Designing a minibinder against a CASTOR ACT domain-containing protein

The target was a CASTOR ACT domain-containing protein from Actinomycetota: MTEGFPEGDGGPFPRRPSADARSGRRLHVVPGRFAVEHLPHATFPEDDDWIALVRAPEGLTVVREAPPFAGPELWAGFYGGEDHGLRVPGTPAEIVGPLADAGIAVFVASTYHADLVLVPEHRLKEAAEALRDAGHRVET

The starting binder was: MKILIKPPAPEDKIIAALVRSPDGVEFYLLYNEGGEWILFVFNSREEALEMFDEAIKRWEERNQ

Modelled complex:
């Protein structure tokens, strides 16, 4: 076992303060509602109002703010507050895990600094509770 | 930067993702090339979209 080579059990992740001190994230419920649309044949969004574009072999997924008369398939969001220069490895897993355990569908779009986490609008209160039970602070 | 639409499956592969910053002034392009994720940052929506399309075309050429 050779020290100084972080590819083994130690991994490339630096040692951090205790997990309890860094396990919770400050998340804010984002005002508004979001639409997630799958376009199996599109290569480009038609409009400039998208927040995220994801290309997979199955097609293009577009995330945007929902218009006022949007249909019943709406999403609500949480956003992680910006911590200047702070990146926490595994952050999406810390959010997705509790939501998955609660049976709540999730969409995550991450920036370099923070995560936008979407759940079905009708599950928003349940999702917030699941995240709080997991140690996150969820502010409205 | 990660984008997770649903619990991942081994066969689910994202070719490229483009995310607008909350203030709307930055665009983060993430794409996979040869098993490595590459991050580009743009201050122009048009440049970001052009590179998004280019990343997809390069993936398609490699995966004919």
């Amino acid at each position: 076992m050779t020290e100084g080579f972080p590819e083994g059990d130690g991994g490339p992740f630096p040692r951090r303060p205790s997990a309890d001190a860094r396990s919770g994230r400050r998340l804010h419920v984002v005002p508004g509602r979001f639409a997630v649309e799958h376009l199996p044949h599109a290569t480009f969004p038609e409009d400039d109002d998208w927040i995220a574009l994801v290309r997979a072999p199955e097609g293009l997924t577009v995330v945007r703010e929902a218009p006022p008369f949007a249909g019943p398939e709406l999403w609500a969001g949480f956003y992680g507050g910006e911590d200047h220069g702070l990146r926490v490895p595994g952050t999406p897993a810390e959010i997705v895990g509790p939501l998955a355990d609660a049976g709540i569908a999730v969409f995550v779009a991450s920036t370099y600094h923070a995560d936008l986490v979407l759940v079905p609008e009708h599950r928003l209160k349940e999702a917030a509770e699941a995240l709080r039970d997991a140690g996150h602070r969820v502010e409205t | 930067m990660k984008i997770l639409i649903k619990p991942p499956a081994p066969e689910d592969k994202i070719i490229a993702a483009l995310v607008r910053s909350p203030d709307g002034v930055e665009f983060y392009l993430l794409y996979n090339e040869g098993g490595e994720w590459i991050l580009f940052v743009f201050n122009s929506r048009e440049e970001a979209l052009e590179m998004f399309d280019e990343a997809i075309k390069r993936w398609e050429e490699r995966n004919q």

All structures and changes in binding described here were computed, not measured.

1. L49K left predicted binding about the same. In the binder's helix, Leu49 had rested against target Pro45 and Trp50, whereas lysine lay against target Phe44. Binder Phe52 also reached Phe44, and binder Arg45 traded its hydrogen bond to the backbone of target Asp48 for a salt bridge. Gains and losses may have cancelled. The starting design remained the parent, the best design so far and the basis for the next candidate.

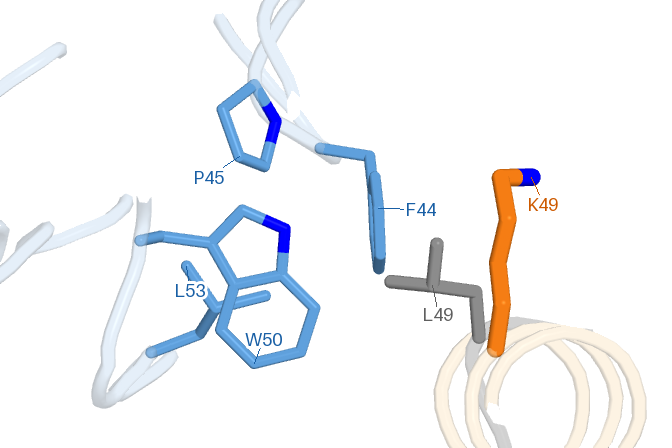
L49K beside target Phe44, Pro45, Trp50 and Leu53, with the old side chain in gray, the new one in orange and target residues in blue. Here and below, any dashes link polar atoms that lie close in one sampled model; the text goes by what most predictions agree on, which may be fewer bonds.

2. I3A/V19E/F27M made predicted binding much weaker, and the candidate could not be placed reliably. Binder Ile3 had grazed target Val108, binder Phe27 had leaned on target Trp50, and binder Val19 had sat near target Ile51, Ala52, Ser110 and Thr111. Burying a charge there could be costly, though the mutations were not tested separately.

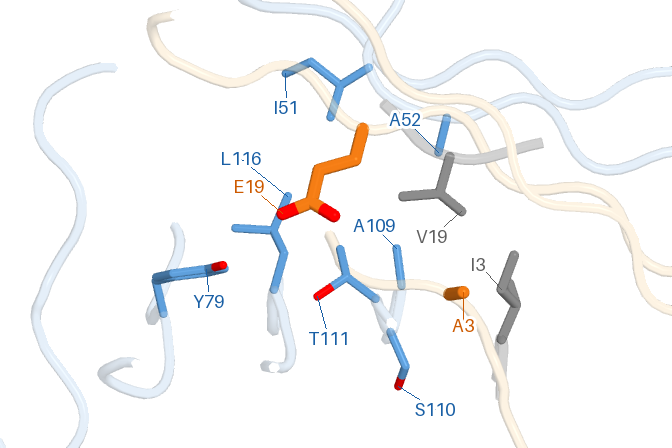
V19E and I3A, overlaid on the parent's pose, with target Ile51, Ala52, Tyr79, Ala109, Ser110, Thr111 and Leu116.

3. F52Y/I56M gave a poorer predicted binder. Both original helix residues had touched target Arg55, and Phe52 also met target Leu53 and Leu60. A tyrosine hydroxyl may be unwelcome among those leucines, but no dependable model of the complex emerged, and the methionine could also have contributed.

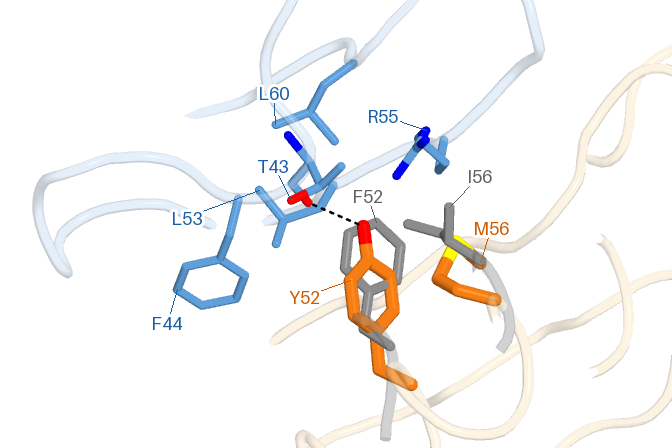
F52Y and I56M with target Thr43, Phe44, Leu53, Arg55 and Leu60.

4. With R20W/Y28L, the candidate was expected to be a far weaker binder, and its position was uncertain. Arg20, on the binder's second strand, had paired through its backbone with target Ile51, while Tyr28, on the third, covered target Thr111. A bulky indole might have disturbed the strand pairing, or leucine might have replaced the tyrosine ring poorly.

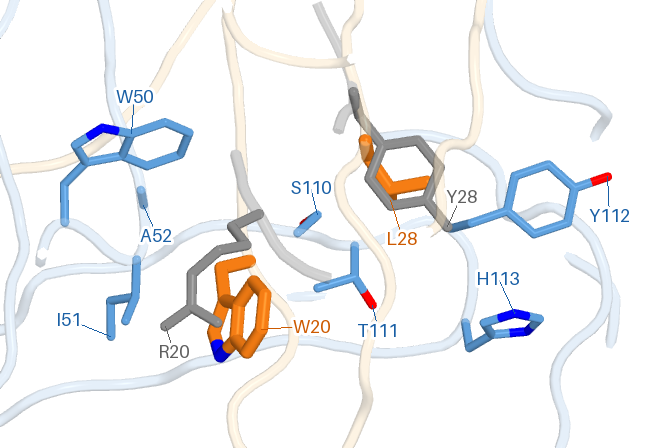
R20W and Y28L with target Trp50 to Ala52 and Ser110 to His113.

5. L30G/V41I strengthened predicted binding and became the parent. Neither strand position held a lasting target contact before or after, so the effect was probably indirect. The binder shifted, bringing its Met1 and Ile3 against target Phe107 and pairing the Ile3 backbone with target Val108. Binder Arg20 and Arg45 lost their hydrogen bonds to the backbones of target Trp50 and Asp48, respectively.

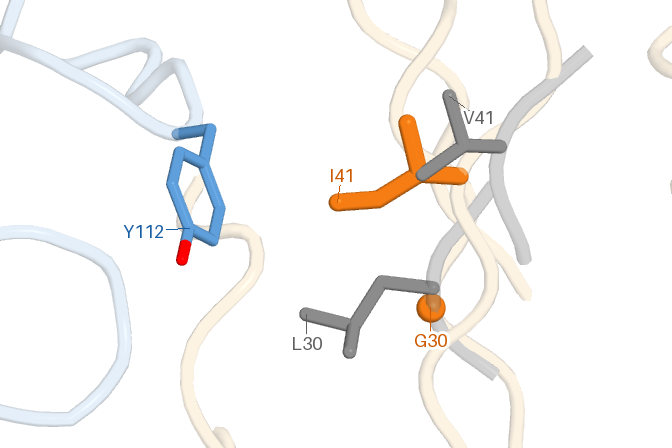
V41I and L30G with target Tyr112.

6. Predicted binding was far weaker for S21A/P22F/Y28F, which had no well-defined bound position. In the parent, loop residue Ser21 had brushed target Thr111, Pro22 had rested on target Tyr79, and Tyr28 had covered target Thr111 and Tyr112. Replacing the compact, rigid proline may have disrupted the loop, although the lost hydroxyls could also have mattered.

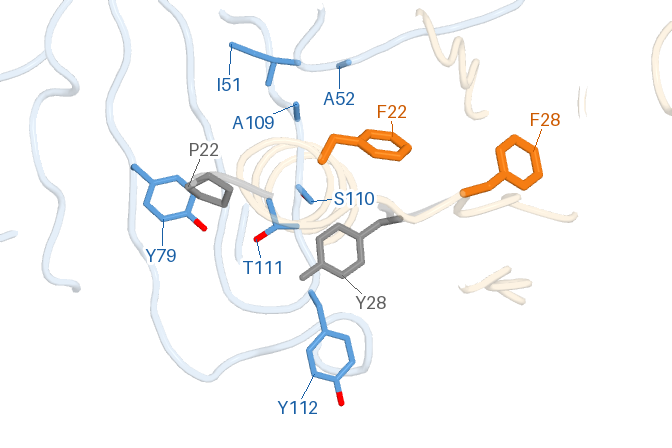
Y28F and P22F, overlaid on the parent's pose, with target Ile51, Ala52, Tyr79 and Ala109 to Tyr112.

7. I15V/F27L/L49M produced a much poorer predicted binder. Binder Ile15 had lain along target Arg55, Ala56 and Pro57, and binder Phe27 and Leu49 had both contacted target Trp50. The new contacts could not be established, but every replacement was hydrophobic, suggesting that shape mattered at one or more of these sites.

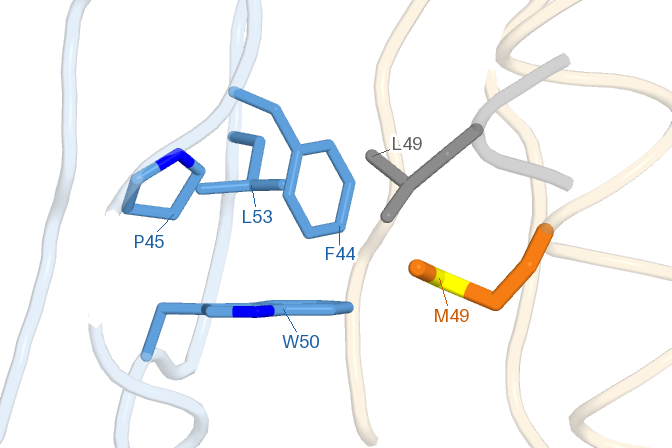
L49M with target Phe44, Pro45, Trp50 and Leu53.

8. K13F/I41Y weakened predicted binding. In a binder loop, Phe13 only skimmed target Ala56 and Pro57, as lysine had, and binder position 41 still made no persistent contact. The binder moved, however: its Ala17 met target Val54, but its Met1 left target Phe107, and its Ile3 lost both Val54 and the backbone bond to target Val108. That loosening may explain the decline.

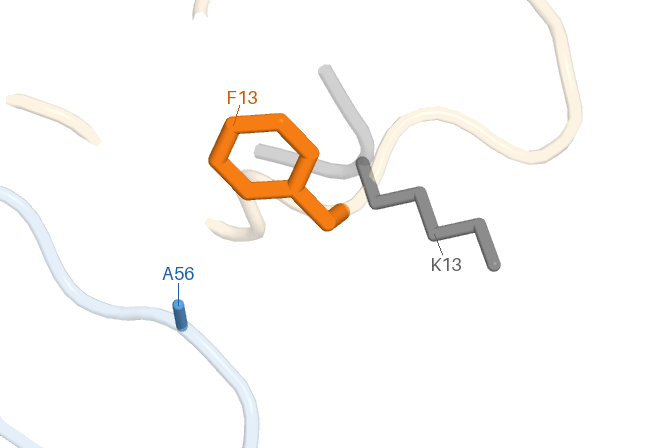
K13F with target Ala56, the parent overlaid on the candidate's pose.

9. L18I/R20N/P22I was expected to bind much more weakly, and gave no trustworthy complex. Binder Leu18 had paired with the backbone of target Leu53 and nestled against it and Trp50. Binder Arg20 had engaged target Ile51 and formed a salt bridge with Asp48, while binder Pro22 met target Tyr79. Reshaping the leucine, removing the charge or freeing the loop could each have done harm.

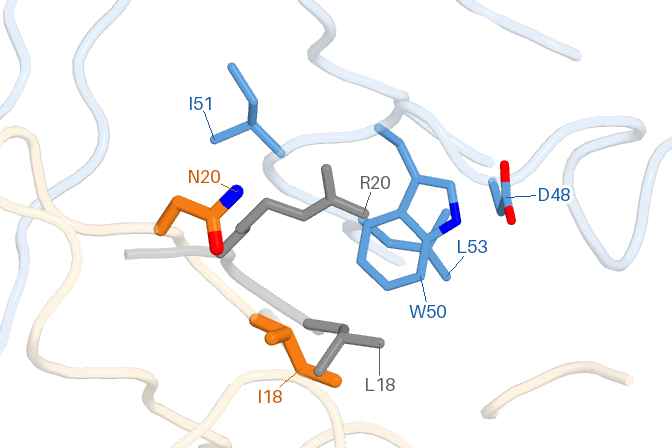
L18I and R20N with target Asp48, Trp50, Ile51 and Leu53.

10. I5E gave a better predicted binder and was carried forward. Ile5, on the binder's first strand, had touched target Ser110, whereas glutamate found no stable partner. As the binder resettled, its Tyr28 reached target Ala114, and its Trp37 lay against target Thr111 and hydrogen-bonded to that residue's backbone. Its N-terminal contacts with target Phe107 and Val54 were lost. The benefit presumably came from this repositioning.

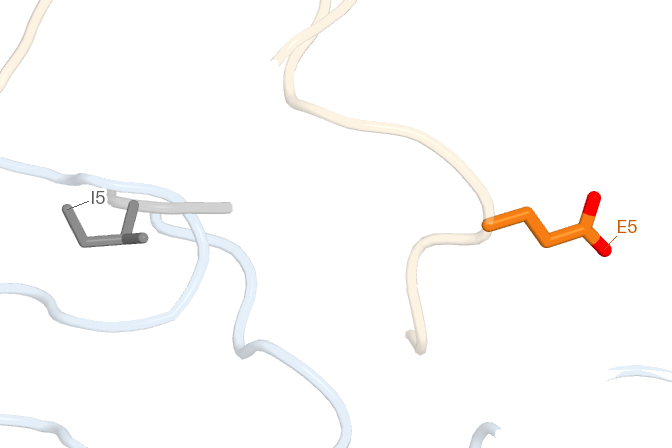
I5E, with the parent overlaid on the candidate's pose.

11. L29N made predicted binding far weaker and left the binder without a reliable placement. Leu29, on its third strand, had made only glancing contact with target Thr111, too little to explain the loss. The leucine may instead have supported the binder's own fold, a role that suits small, polar asparagine poorly.

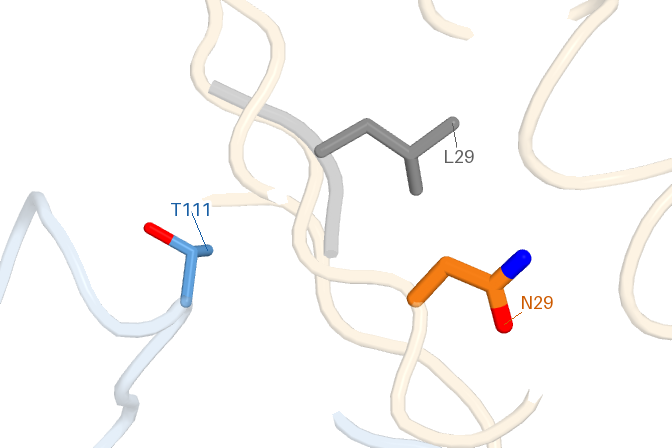
L29N, overlaid on the parent's pose, with target Thr111.

12. K6N/F27V/F52A was a far poorer predicted binder, with no convincing bound arrangement. Binder Lys6 had no regular target partner, but Phe27 had covered target Trp50, and Phe52 had met target Leu53, Arg55 and Leu60. Removing both rings probably stripped away useful hydrophobic packing, though their separate contributions were unresolved.

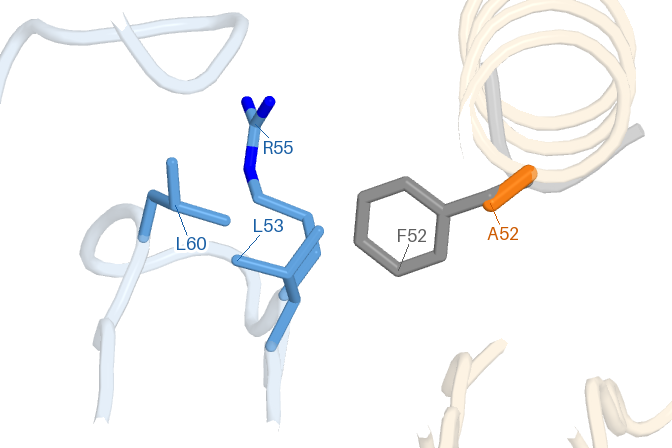
F52A, overlaid on the parent's pose, with target Leu53, Arg55 and Leu60.

13. After R20K, predicted binding was essentially unchanged, and the parent was kept. Lysine preserved both the backbone hydrogen bond and the packing with target Ile51. Either long, flexible, positively charged side chain seemed adequate at this end of the binder's second strand.

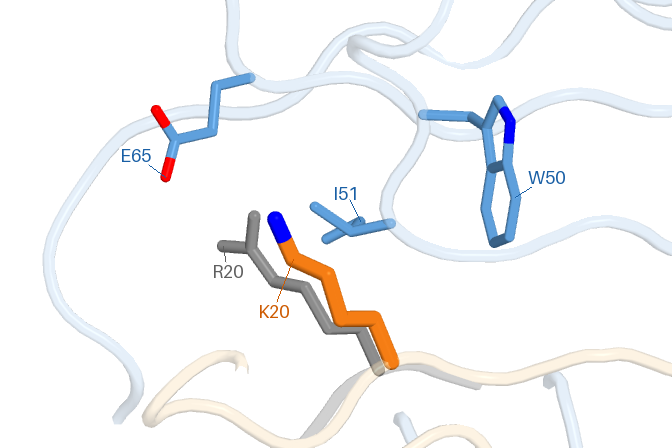
R20K with target Trp50, Ile51 and Glu65.

14. A16K/A17F/L29N led to much weaker predicted binding and an unresolved pose. Binder Ala16 had paired with the backbone of target Arg55, and binder Ala17 had lightly touched target Leu53, Val54, Ser110 and Thr111. Larger residues might crowd this strand, but L29N had caused a large loss alone, so the alanine mutations could not be judged.

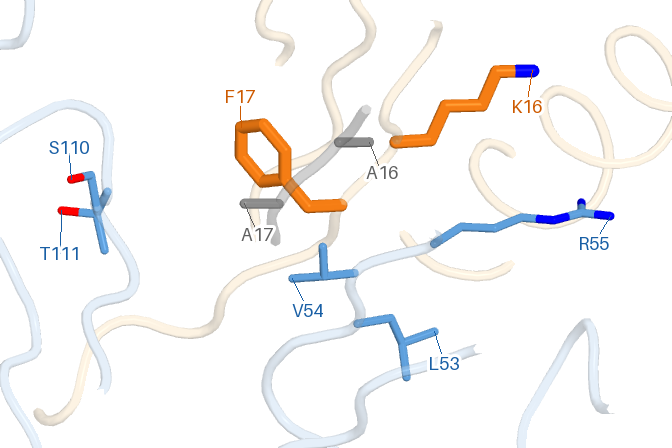
A16K and A17F with target Leu53, Val54, Arg55, Ser110 and Thr111.

15. E11P made no appreciable difference to predicted binding and was not kept. Neither glutamate nor proline engaged the target consistently from this binder loop. The pose shifted and binder Trp37 lost its packing against target Thr111, apparently at little net cost.

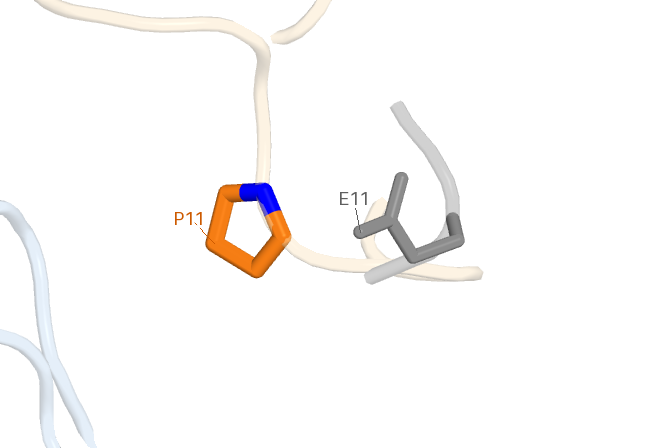
E11P, with the parent overlaid on the candidate's pose.

16. The candidate carrying I3F/L18W/V19W was expected to be a much weaker binder. Binder Ile3 had no lasting contact in this parent, but Leu18 lay against target Trp50 and Leu53, and Val19 against target Ala109 and Thr111. Adjacent tryptophans were plausibly too large for the paired strand, although the complex was too uncertain to show a clash.

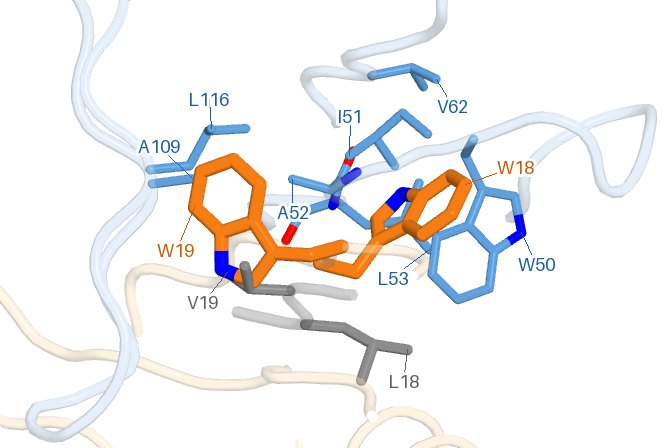
V19W and L18W, overlaid on the parent's pose, with target Trp50 to Leu53, Val62, Ala109 and Leu116.

17. With I3Y/V19I/L39N, predicted binding was stronger, and this candidate became the parent. Binder Tyr3 reached target Ala105, while Ile19 kept valine's contacts and added target Ser110 and Ala114. On the binder's fourth strand, Leu39 had touched target Thr111 and His113; Asn39 instead met target Tyr112 and hydrogen-bonded to its backbone. In the shifted pose, binder Met1 and Ile41 gained target His38 and His113, respectively, and binder Trp37 released target Thr111. Fuller packing and the new hydrogen bond may both have helped, but no mutation was isolated.

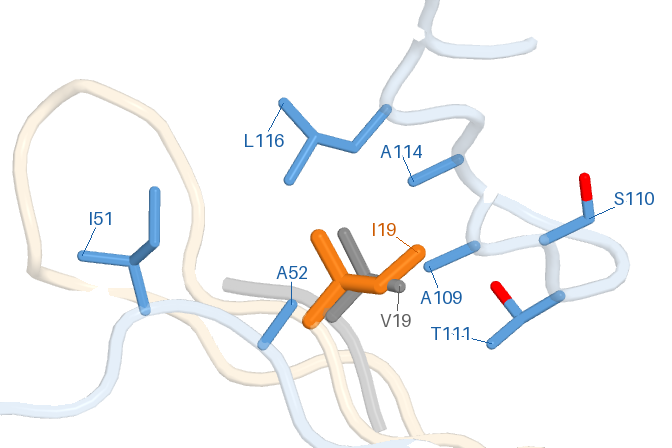
V19I with target Ile51, Ala52, Ala109, Ser110, Thr111, Ala114 and Leu116.

18. P8S/K13E/L29F yielded a poorer predicted binder. Contacts stayed marginal at each binder site: position 8 with target Pro92, position 13 with Ala56 and Pro57, and position 29 with Thr111. Binder Met1 lost target His38, but the contacts otherwise explained little. An effect on the binder's own fold was possible.

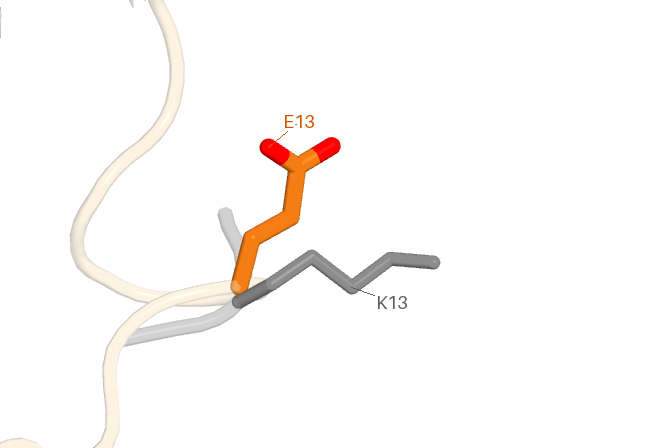
The K13E mutation in the binder.

19. M1S/P7T/K13N was expected to be a stronger binder and was retained. Binder Ser1 gave up methionine's contacts with target Val36, Glu37 and His38. Where binder Pro7 had only brushed target Pro92, Thr7 settled against target Tyr112, joined by binder Glu5 as the pose shifted. Binder Asn13 sat more closely on target Pro57 than lysine had. These gains on the target's loops may together have outweighed the loss.

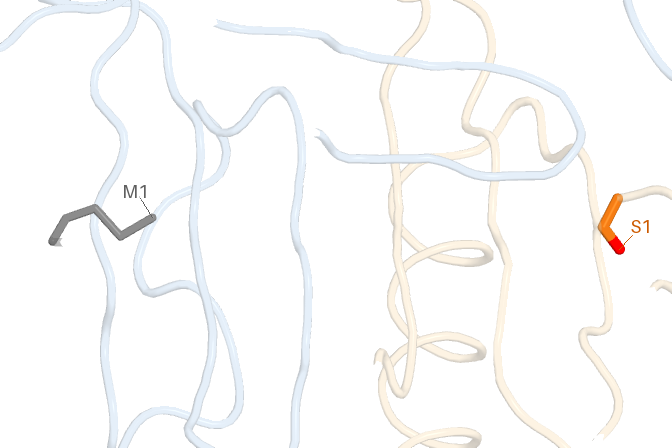
M1S, with the parent overlaid on the candidate's pose.

Candidate 19 was the best overall and a far better predicted binder than the start, with a confidently modelled interface. It carried M1S/I3Y/I5E/P7T/K13N/V19I/L30G/L39N/V41I, giving this sequence: SKYLEKTPAPEDNIIAALIRSPDGVEFYLGYNEGGEWINFIFNSREEALEMFDEAIKRWEERNQ

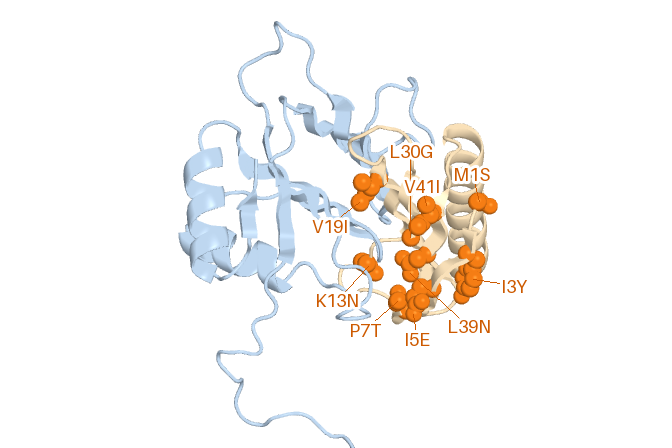
The whole final complex, with the target in pale blue, the binder in pale orange and side chains that differ from the start as orange spheres.

The predictions favored a binder that paired a strand with the target's strand from Ile51 to Arg55, using the backbones of binder Ile15, Ala16, Leu18 and Arg20. Medium-sized aliphatic side chains suited this stretch: Ile15 beside target Arg55 to Pro57, Leu18 against target Trp50 and Leu53, and Ile19 against target Ala109, Ser110 and Ala114. Position 20 accepted arginine or lysine, and the final arginine formed a salt bridge with target Glu65. Just beyond it, binder Pro22 rested on target Tyr79.

On one flank, the favored designs kept aromatic rings at binder positions 27 and 52, covering target Trp50, Leu53 and Leu60. Binder position 49 tolerated lysine as well as leucine, and the helix added polar links from Arg45 to the backbone of target Asp48 and from Glu60 to target Arg55. On the other flank, the best model placed polar binder residues Glu5, Thr7 and Asn39 around target Tyr112, with binder Tyr28 and Ile41 against target His113.

The clearest single thing to avoid was asparagine at binder position 29, despite that site's slight contact with the target. With less certainty, because the mutations came in groups, the predictions also disfavored a charge at 19, tryptophan at 18 to 20, and replacement of Pro22, Phe27, Tyr28 or Phe52. They rewarded keeping the paired strand and its aromatic neighbours largely intact while adjusting the strands around them.